# Fitting a nanobody to a VOC domain-containing protein

An isoleucine sits in a target loop, amid a site that mixes oily side chains, glutamates and accessible backbone. The target is a VOC domain-containing protein, possibly just one domain of it, and the binder is a nanobody.

Target sequence: MRIDLVTIVVEEYDPAIEFFTELLGFDLVEDSPSLTNDGRPKRWVVVRPPGAETGILLARADGEGQGVAVGNQVAGRVGFFLQVDHFDTAYERMVAAGVEFVTSPRTEPYGRVAVFLDIAGNRWDLLGPA

Starting nanobody: QVQLVESGGGLVQPGGSLRLSCVASGFTFNDHQSNWFRQAPGKEREFVAGVLQNGRFTYYADSVKGRFTVSRDDAKNTVYLQMNSLKPEDTGVYYCKRLDVELQEHLWGQGTQVTVSS

Computed backbone of the complex, before any changes:
């Protein structure tokens, strides 16, 4: 048993795809036509870290209620944890690509950590060994 | 309380240019993303272009890519949309939407009219 997908609510599909693939280095696993529950067009978009089994469903906010959730679906807490094999390499690449880090790297017993924002504004831990 | 004010709209001929501004007034806020949307009469509001806080990641709808450029001037709390090679289909009310990540609050401007007509 595993969690298969975690949803991130975004403003628009294509900018979010570009962020996750180009800036974070994720794979675009799926991008196919779909329908809302009431039959309006949407897309089924899945991005996933290379080699991972769990993916992220990028869901475009639909209506005013979902629009307020963009960047706020975990109430401003760190909601996502990206483990990498080489922290300093990943950190430097992500900064150079334009990812916004809201903390400087620090060293903890479990490894190096820094907090970054995704395109929607959600907080993530970047984690890994030095 | 922070307010967003768009300006720079107007009437322009096809092929012309306009520069829109979105100024944050009131207290300084720390936004993450700033997006431009537009709405034509009888149509749904659509995404146009956006920029992240550091200005290094910009993104565009396919319909405006290559013609529009988004930028920001943090000293003036302003986000710009430079619109070149304007077409009649660019006509609409242009809105800016900015996310304040500290307040967890989305802010909308009241909009500025852009009309592209012969």
């Amino acid at each position: 048993m595993r969690i298969d997908l975690v949803t991130i609510v975004v403003e628009e599909y294509d900018p979010a795809i570009e962020f996750f693939t180009e800036l974070l280095g994720f794979d675009l696993v799926e991008d196919s036509p779909s329908l809302t529950n009431d039959g309006r067009p949407k897309r089924w978009v899945v991005v996933r870290p290379p080699g991972a089994e769990t993916g992220i469903l990028l869901a475009r906010a639909d209506g005013e209620g979902q629009g307020v959730a963009v960047g706020n679906q975990v109430a401003g807490r760190v909601g996502f944890f990206l483990q990498v094999d080489h922290f300093d390499t990943a950190y430097e690449r992500m900064v150079a690509a334009g990812v916004e880090f809201v903390t400087s790297p620090r060293t903890e017993p479990y490894g190096r950590v820094a907090v970054f924002l995704d395109i929607a504004g959600n907080r993530w831990d970047l984690l890994g060994p030095a | 309380q922070v307010q967003l004010v768009e300006s720079g709209g107007g009437l322009v001929q096809p092929g012309g240019s306009l520069r829109l501004s979105c100024v944050a007034s009131g207290f300084t806020f720390n936004d993450h993303q700033s997006n431009w949307f537009r709405q034509a009469p009888g149509k749904e509001r659509e995404f146009v272009a956006g920029v992240l806080q550091n200005g290094r990641f910009t993104y565009y709808a396919d319909s405006v890519k290559g013609r529009f450029t988004v930028s920001r001037d943090d000293a003036k709390n302003t986000v710009y949309l430079q619109m070149n090679s304007l077409k009649p289909e660019d006509t609409g009310v242009y809105y800016c939407k900015r996310l304040d990540v500290e307040l967890q609050e989305h802010l909308w401007g009241q909009g500025t009219q852009v009309t592209v007509s012969s």

All structures and outcomes here come from computation, not experiment. Numbering is sequential along each chain, not by an antibody scheme. Each variant is compared with the working design, the best so far, and its substitutions are kept only if it ranks better.

## The CDR2 face

Problem: What do Leu52Lys and Phe57Ile, both in CDR2, do to the starting design?

Solution: Predicted affinity falls sharply, and no reliable complex emerges. Binder Leu52 originally rests on target Phe19, while binder Phe57 covers Glu18, Phe19, Leu23 and the loop isoleucine, Ile119. A charge and a smaller side chain probably both suit this largely oily patch poorly.

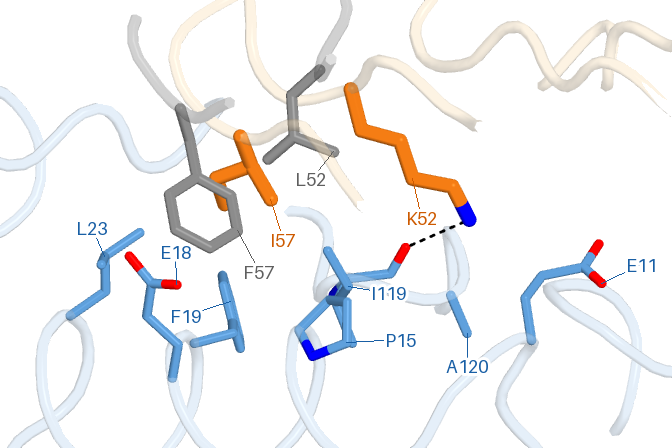
Phe57Ile and Leu52Lys near target Phe19, Leu23 and Ile119, with old side chains gray, new ones orange and target residues blue. Only one of the repeated predictions is pictured each time, with dashes for its possible hydrogen bonds; the discussion ignores those that don't recur across predictions.

Problem: How does Asn35Asp in CDR1 fare with Gln53Thr in CDR2?

Solution: The variant ranks far worse, with its placement uncertain. Binder Asn35 only grazes target Glu11, and Gln53 lies against target Glu100. Aspartate may repel Glu11, and threonine may be too short to reach Glu100.

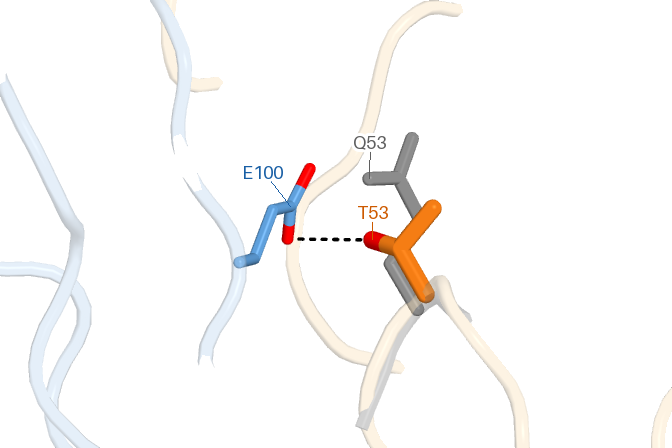
Gln53Thr beside target Glu100.

Problem: What follows from Phe57Leu and Tyr59Asn in CDR2?

Solution: The predicted loss is large, and the model cannot settle on a binding mode. Binder Tyr59 normally covers target Pro15 and Ile119, adjoining the Phe57 patch. Removing both rings likely leaves too little nonpolar surface against the target helix.

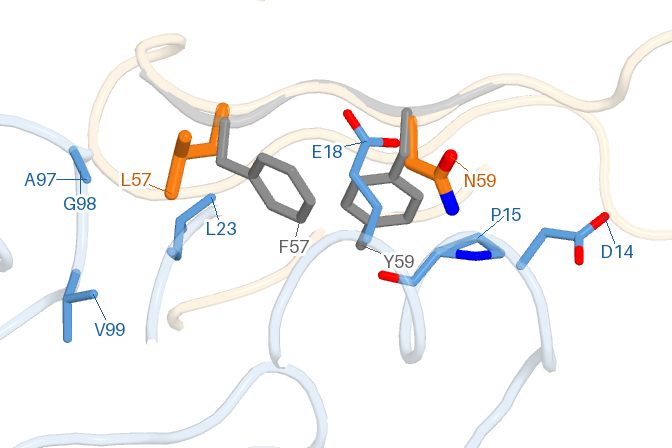
Phe57Leu and Tyr59Asn laid onto the earlier pose, near target Pro15, Glu18 and Leu23.

Problem: What happens with Asn54Asp and Arg56Asn in CDR2?

Solution: The pair is predicted to diminish binding greatly and yields no trustworthy pose. Binder Asn54 hydrogen-bonds to the target backbone at Gly98, and Arg56 does so at Val95 and Ala96. Aspartate cannot donate such a bond and brings negative charge near target Glu100, while asparagine lacks arginine's reach. Either could explain the loss.

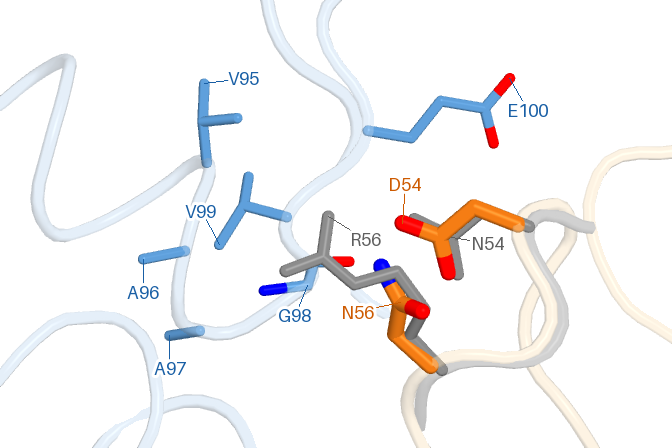
Arg56Asn and Asn54Asp laid onto the earlier pose, near target Val95, Ala96 and Gly98.

Problem: Where do Gln53His and Tyr59Ile, also in CDR2, leave the design?

Solution: It ranks much worse, without a dependable complex. Histidine may fit target Glu100 less well than flexible glutamine, or isoleucine may cover target Pro15 and Ile119 less well than a flat ring.

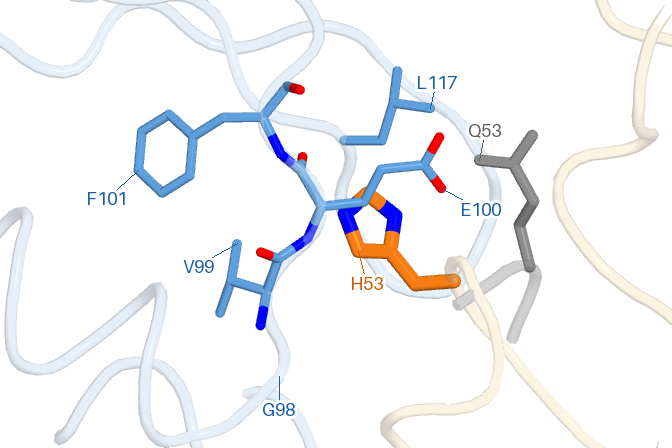
Gln53His laid onto the earlier pose, near target Glu100 and Leu117.

## Around the target's Ile119 loop

Problem: What is the effect of His32Tyr in CDR1 with Gln53Arg in CDR2?

Solution: Predicted affinity rises sharply, and both substitutions enter the working design. Binder Arg53 forms a salt bridge with target Glu100, where glutamine only packed. Tyr32 gives up histidine's hydrogen bond to Glu100, keeps the one to the target's Asp118 backbone, and extends its packing from Leu117 and Gly121 to Asp118 and Ile119. Charge pairing and broader packing may both contribute.

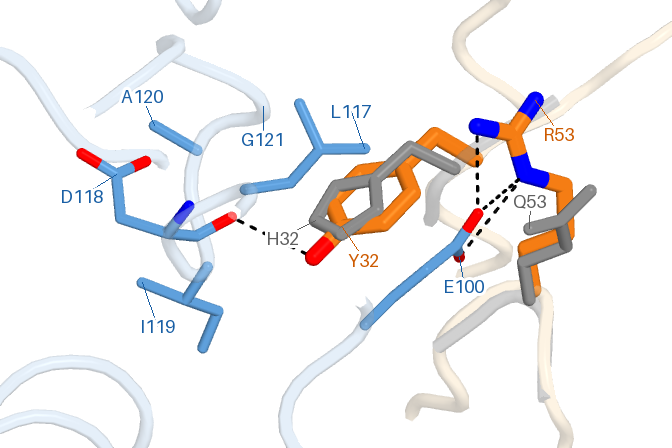
His32Tyr and Gln53Arg with target Glu100, Leu117, Asp118 and Ile119.

Problem: How do Asn30Ser and Gln33His in CDR1 compare with the working design?

Solution: They bring a predicted loss. Position 30 has no lasting target contact in either form. At binder position 33, the backbone hydrogen bond moves from target Ile119 to Asp118, while Tyr32 loses its hold on Leu117 and Asp118. These contacts do not reveal which substitution is responsible.

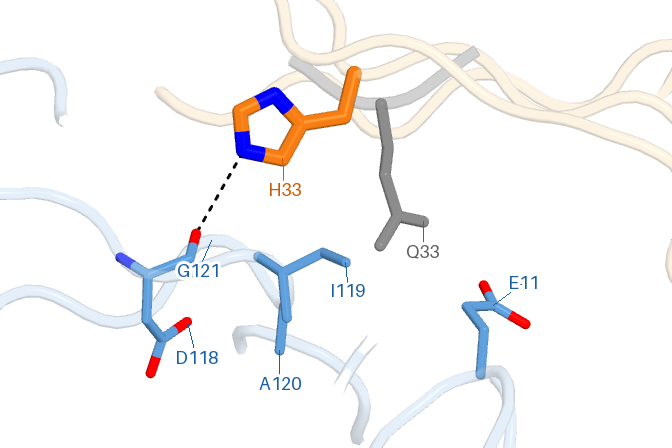
Gln33His beside target Asp118 and Ile119.

Problem: What comes of Phe57Met in CDR2 with Gln104Leu in CDR3?

Solution: Predicted affinity falls. Binder Met57 still touches target Glu18, Phe19 and Ile119 but trades Leu23 for Pro15, and binder Phe47, Leu52 and Asn54 lose contacts too. Leu104 packs against target Asn72, Ala75 and Gly76 but cannot keep glutamine's hydrogen bond to Asn72. Flexible methionine may be only a partial stand-in for the ring.

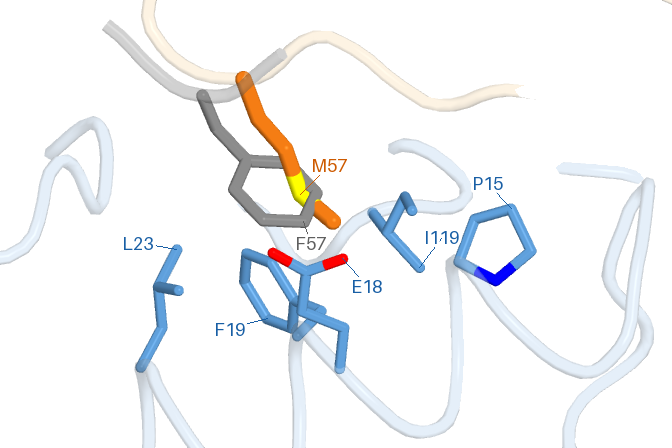
Phe57Met among target Pro15, Glu18, Phe19, Leu23 and Ile119.

Problem: How does the design respond to Leu52Ile and Phe57Ser in CDR2?

Solution: It ranks far worse, and no convincing arrangement is found. Small, polar serine probably leaves target Phe19, Leu23 and Ile119 poorly covered. Isoleucine's different branching may also disturb the packing of binder position 52 on Phe19 and Ile119.

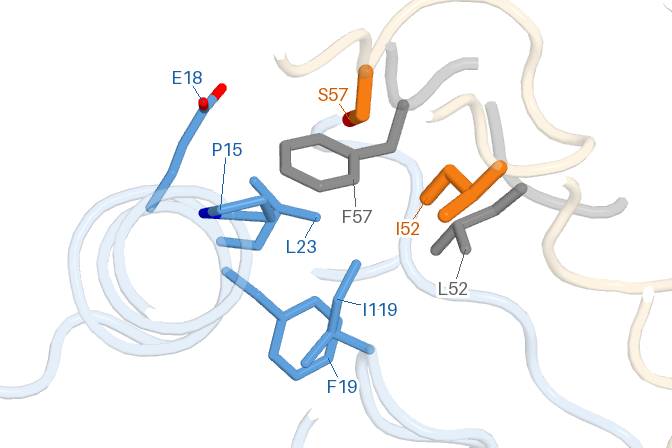
Phe57Ser and Leu52Ile near target Phe19, Leu23 and Ile119.

Problem: What does Gln33His in CDR1 do alongside Val101Thr in CDR3?

Solution: The pair is predicted to boost binding and joins the working design. Binder His33 bonds to the target's Asp118 backbone and packs on Ile119. Position 101 exchanges packing on target Gly121 for a backbone hydrogen bond with Arg123. Binder Arg53 adds packing on Glu100 and Leu117, though it nears the like-charged Arg123.

Tyr32 again loses its Leu117 and Asp118 contacts, so that alone is unlikely to explain the earlier loss with Gln33His. The partner substitution evidently matters.

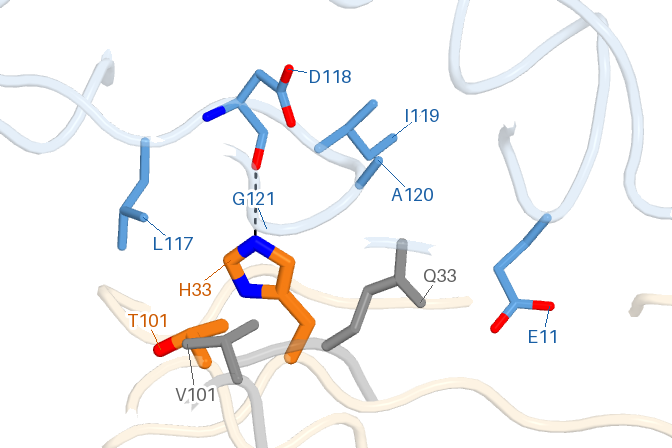
Gln33His and Val101Thr near target Leu117, Asp118, Ile119 and Gly121.

## CDR3 and the neighboring loops

Problem: What results from Asn30Ser in CDR1 with Glu102Thr in CDR3?

Solution: Predicted affinity falls steeply. Binder Glu102 forms a salt bridge with target Arg123 in the working design, whereas threonine has no steady partner. Binder Lys97 also loses packing on target Glu11, and His106 its bond to the Gly67 backbone. The missing charge pair is a plausible cause, but Asn30Ser, despite making no steady contact, appears in both this loss and an earlier one.

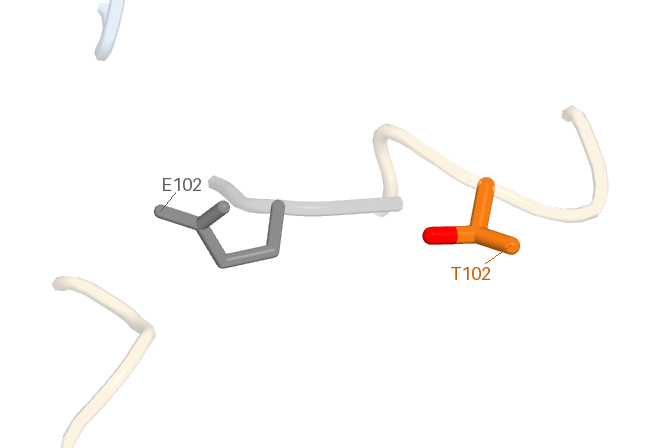
Glu102Thr with the old binder laid onto the new pose, and no target residue close enough to draw.

Problem: How do Leu52Asn and Tyr59Ala in CDR2 fare?

Solution: A large predicted loss follows, with no credible docking. Polar asparagine and tiny alanine likely strip nonpolar cover from target Pro15, Phe19 and Ile119.

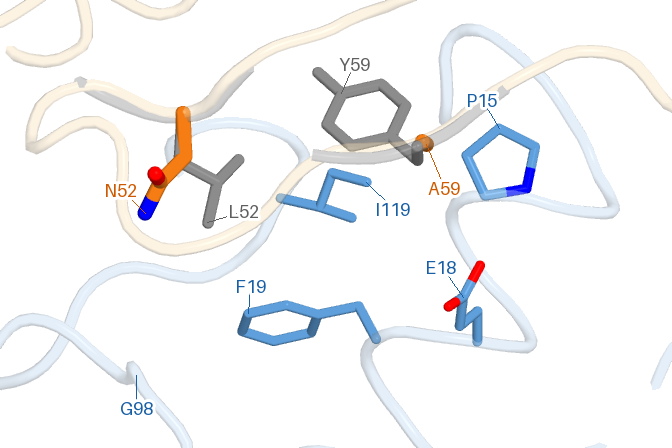
Leu52Asn and Tyr59Ala laid onto the earlier pose, near target Pro15, Phe19 and Ile119.

Problem: What do His33Tyr in CDR1 and Asn54Tyr in CDR2 bring?

Solution: The variant ranks much worse. Binder Tyr33 leaves target Asp118 and Ile119 to bond with Glu11 and pack on Val70 and Ala120. Tyr54 still touches target Glu100 but lacks the Gly98 backbone bond. Binder Tyr32 regains contacts, while Leu52 and Arg53 shed some. The larger rings may displace better-fitting interactions.

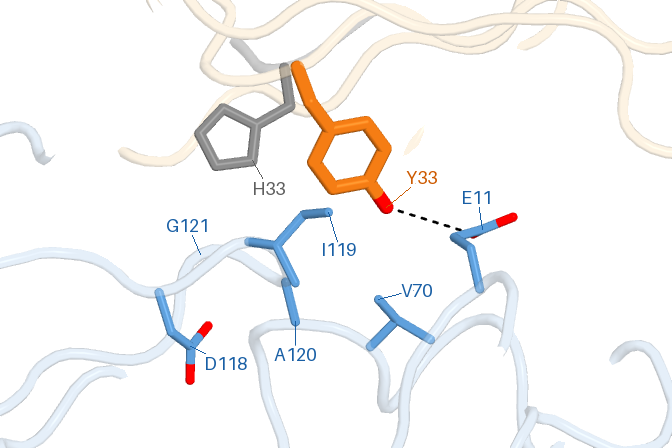
His33Tyr among target Glu11, Val70, Asp118, Ile119 and Ala120.

Problem: What is the outcome of Phe57Asn in CDR2 with Leu99Lys in CDR3?

Solution: They are predicted to diminish binding strongly. Binder Lys99 packs on target Gly71 and bonds to Asn72, where leucine barely met the target. Asn57, however, only brushes the edge of the patch phenylalanine covered, and binder Leu52 and His33 lose contacts. The new polar bond probably cannot repay the lost packing.

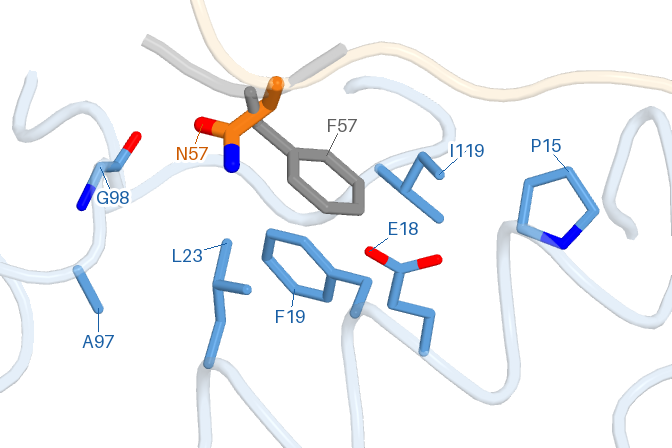
Phe57Asn near target Glu18, Phe19, Leu23 and Ile119.

Problem: What happens with Leu99Arg and His106Gln in CDR3?

Solution: Predicted affinity falls a long way. Binder Arg99 gains a salt bridge with target Glu11 and bonds to the Gly67 and Val70 backbone. His106 made those same backbone bonds and packed on Val68 and Val70, whereas glutamine hardly makes contact. Arginine may be taking over the site without replacing the ring's fit.

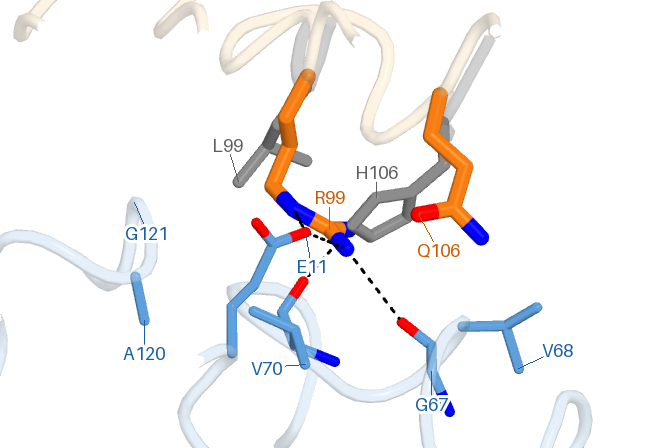
Leu99Arg and His106Gln near target Glu11, Gly67, Val68 and Val70.

## The whole interface

The best design carries His32Tyr, Gln33His, Gln53Arg and Val101Thr. It ranks far better than the start, with a confidently predicted interface.

Final nanobody: QVQLVESGGGLVQPGGSLRLSCVASGFTFNDYHSNWFRQAPGKEREFVAGVLRNGRFTYYADSVKGRFTVSRDDAKNTVYLQMNSLKPEDTGVYYCKRLDTELQEHLWGQGTQVTVSS

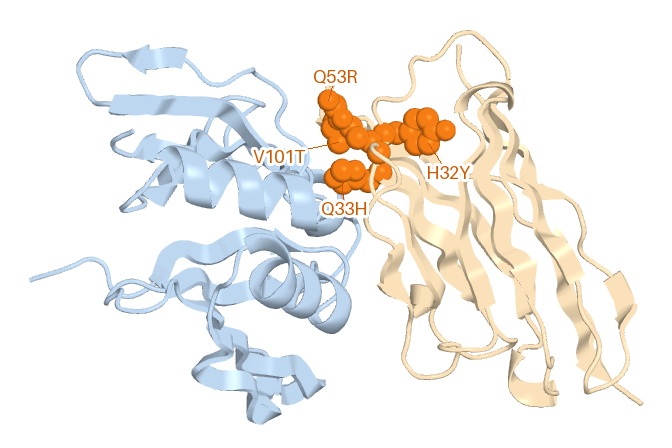
The final complex, target pale blue and binder pale orange, with side chains that differ from the start as orange spheres.

Substitutions came in pairs, so individual roles remain inferences. The predictions favor nonpolar cover over target Pro15, Phe19, Leu23 and Ile119, supplied by binder Leu52 and the rings of Phe57 and Tyr59. They favor complementary charges: binder Arg53 at target Glu100, Lys97 at Glu11 and Glu102 at Arg123.

Target backbone is best met by the hydrogen-bonding side chains of binder His33, Asn54, Arg56 and His106, while Thr101 adds a backbone bond with target Arg123. Tyr32 arrives with a predicted gain but has no clear final role.

The predictions argue against shrinking the rings at 57 and 59, polar residues at 52, tyrosines at 33 and 54 together, and a positive charge at 99 bought at the cost of established contacts.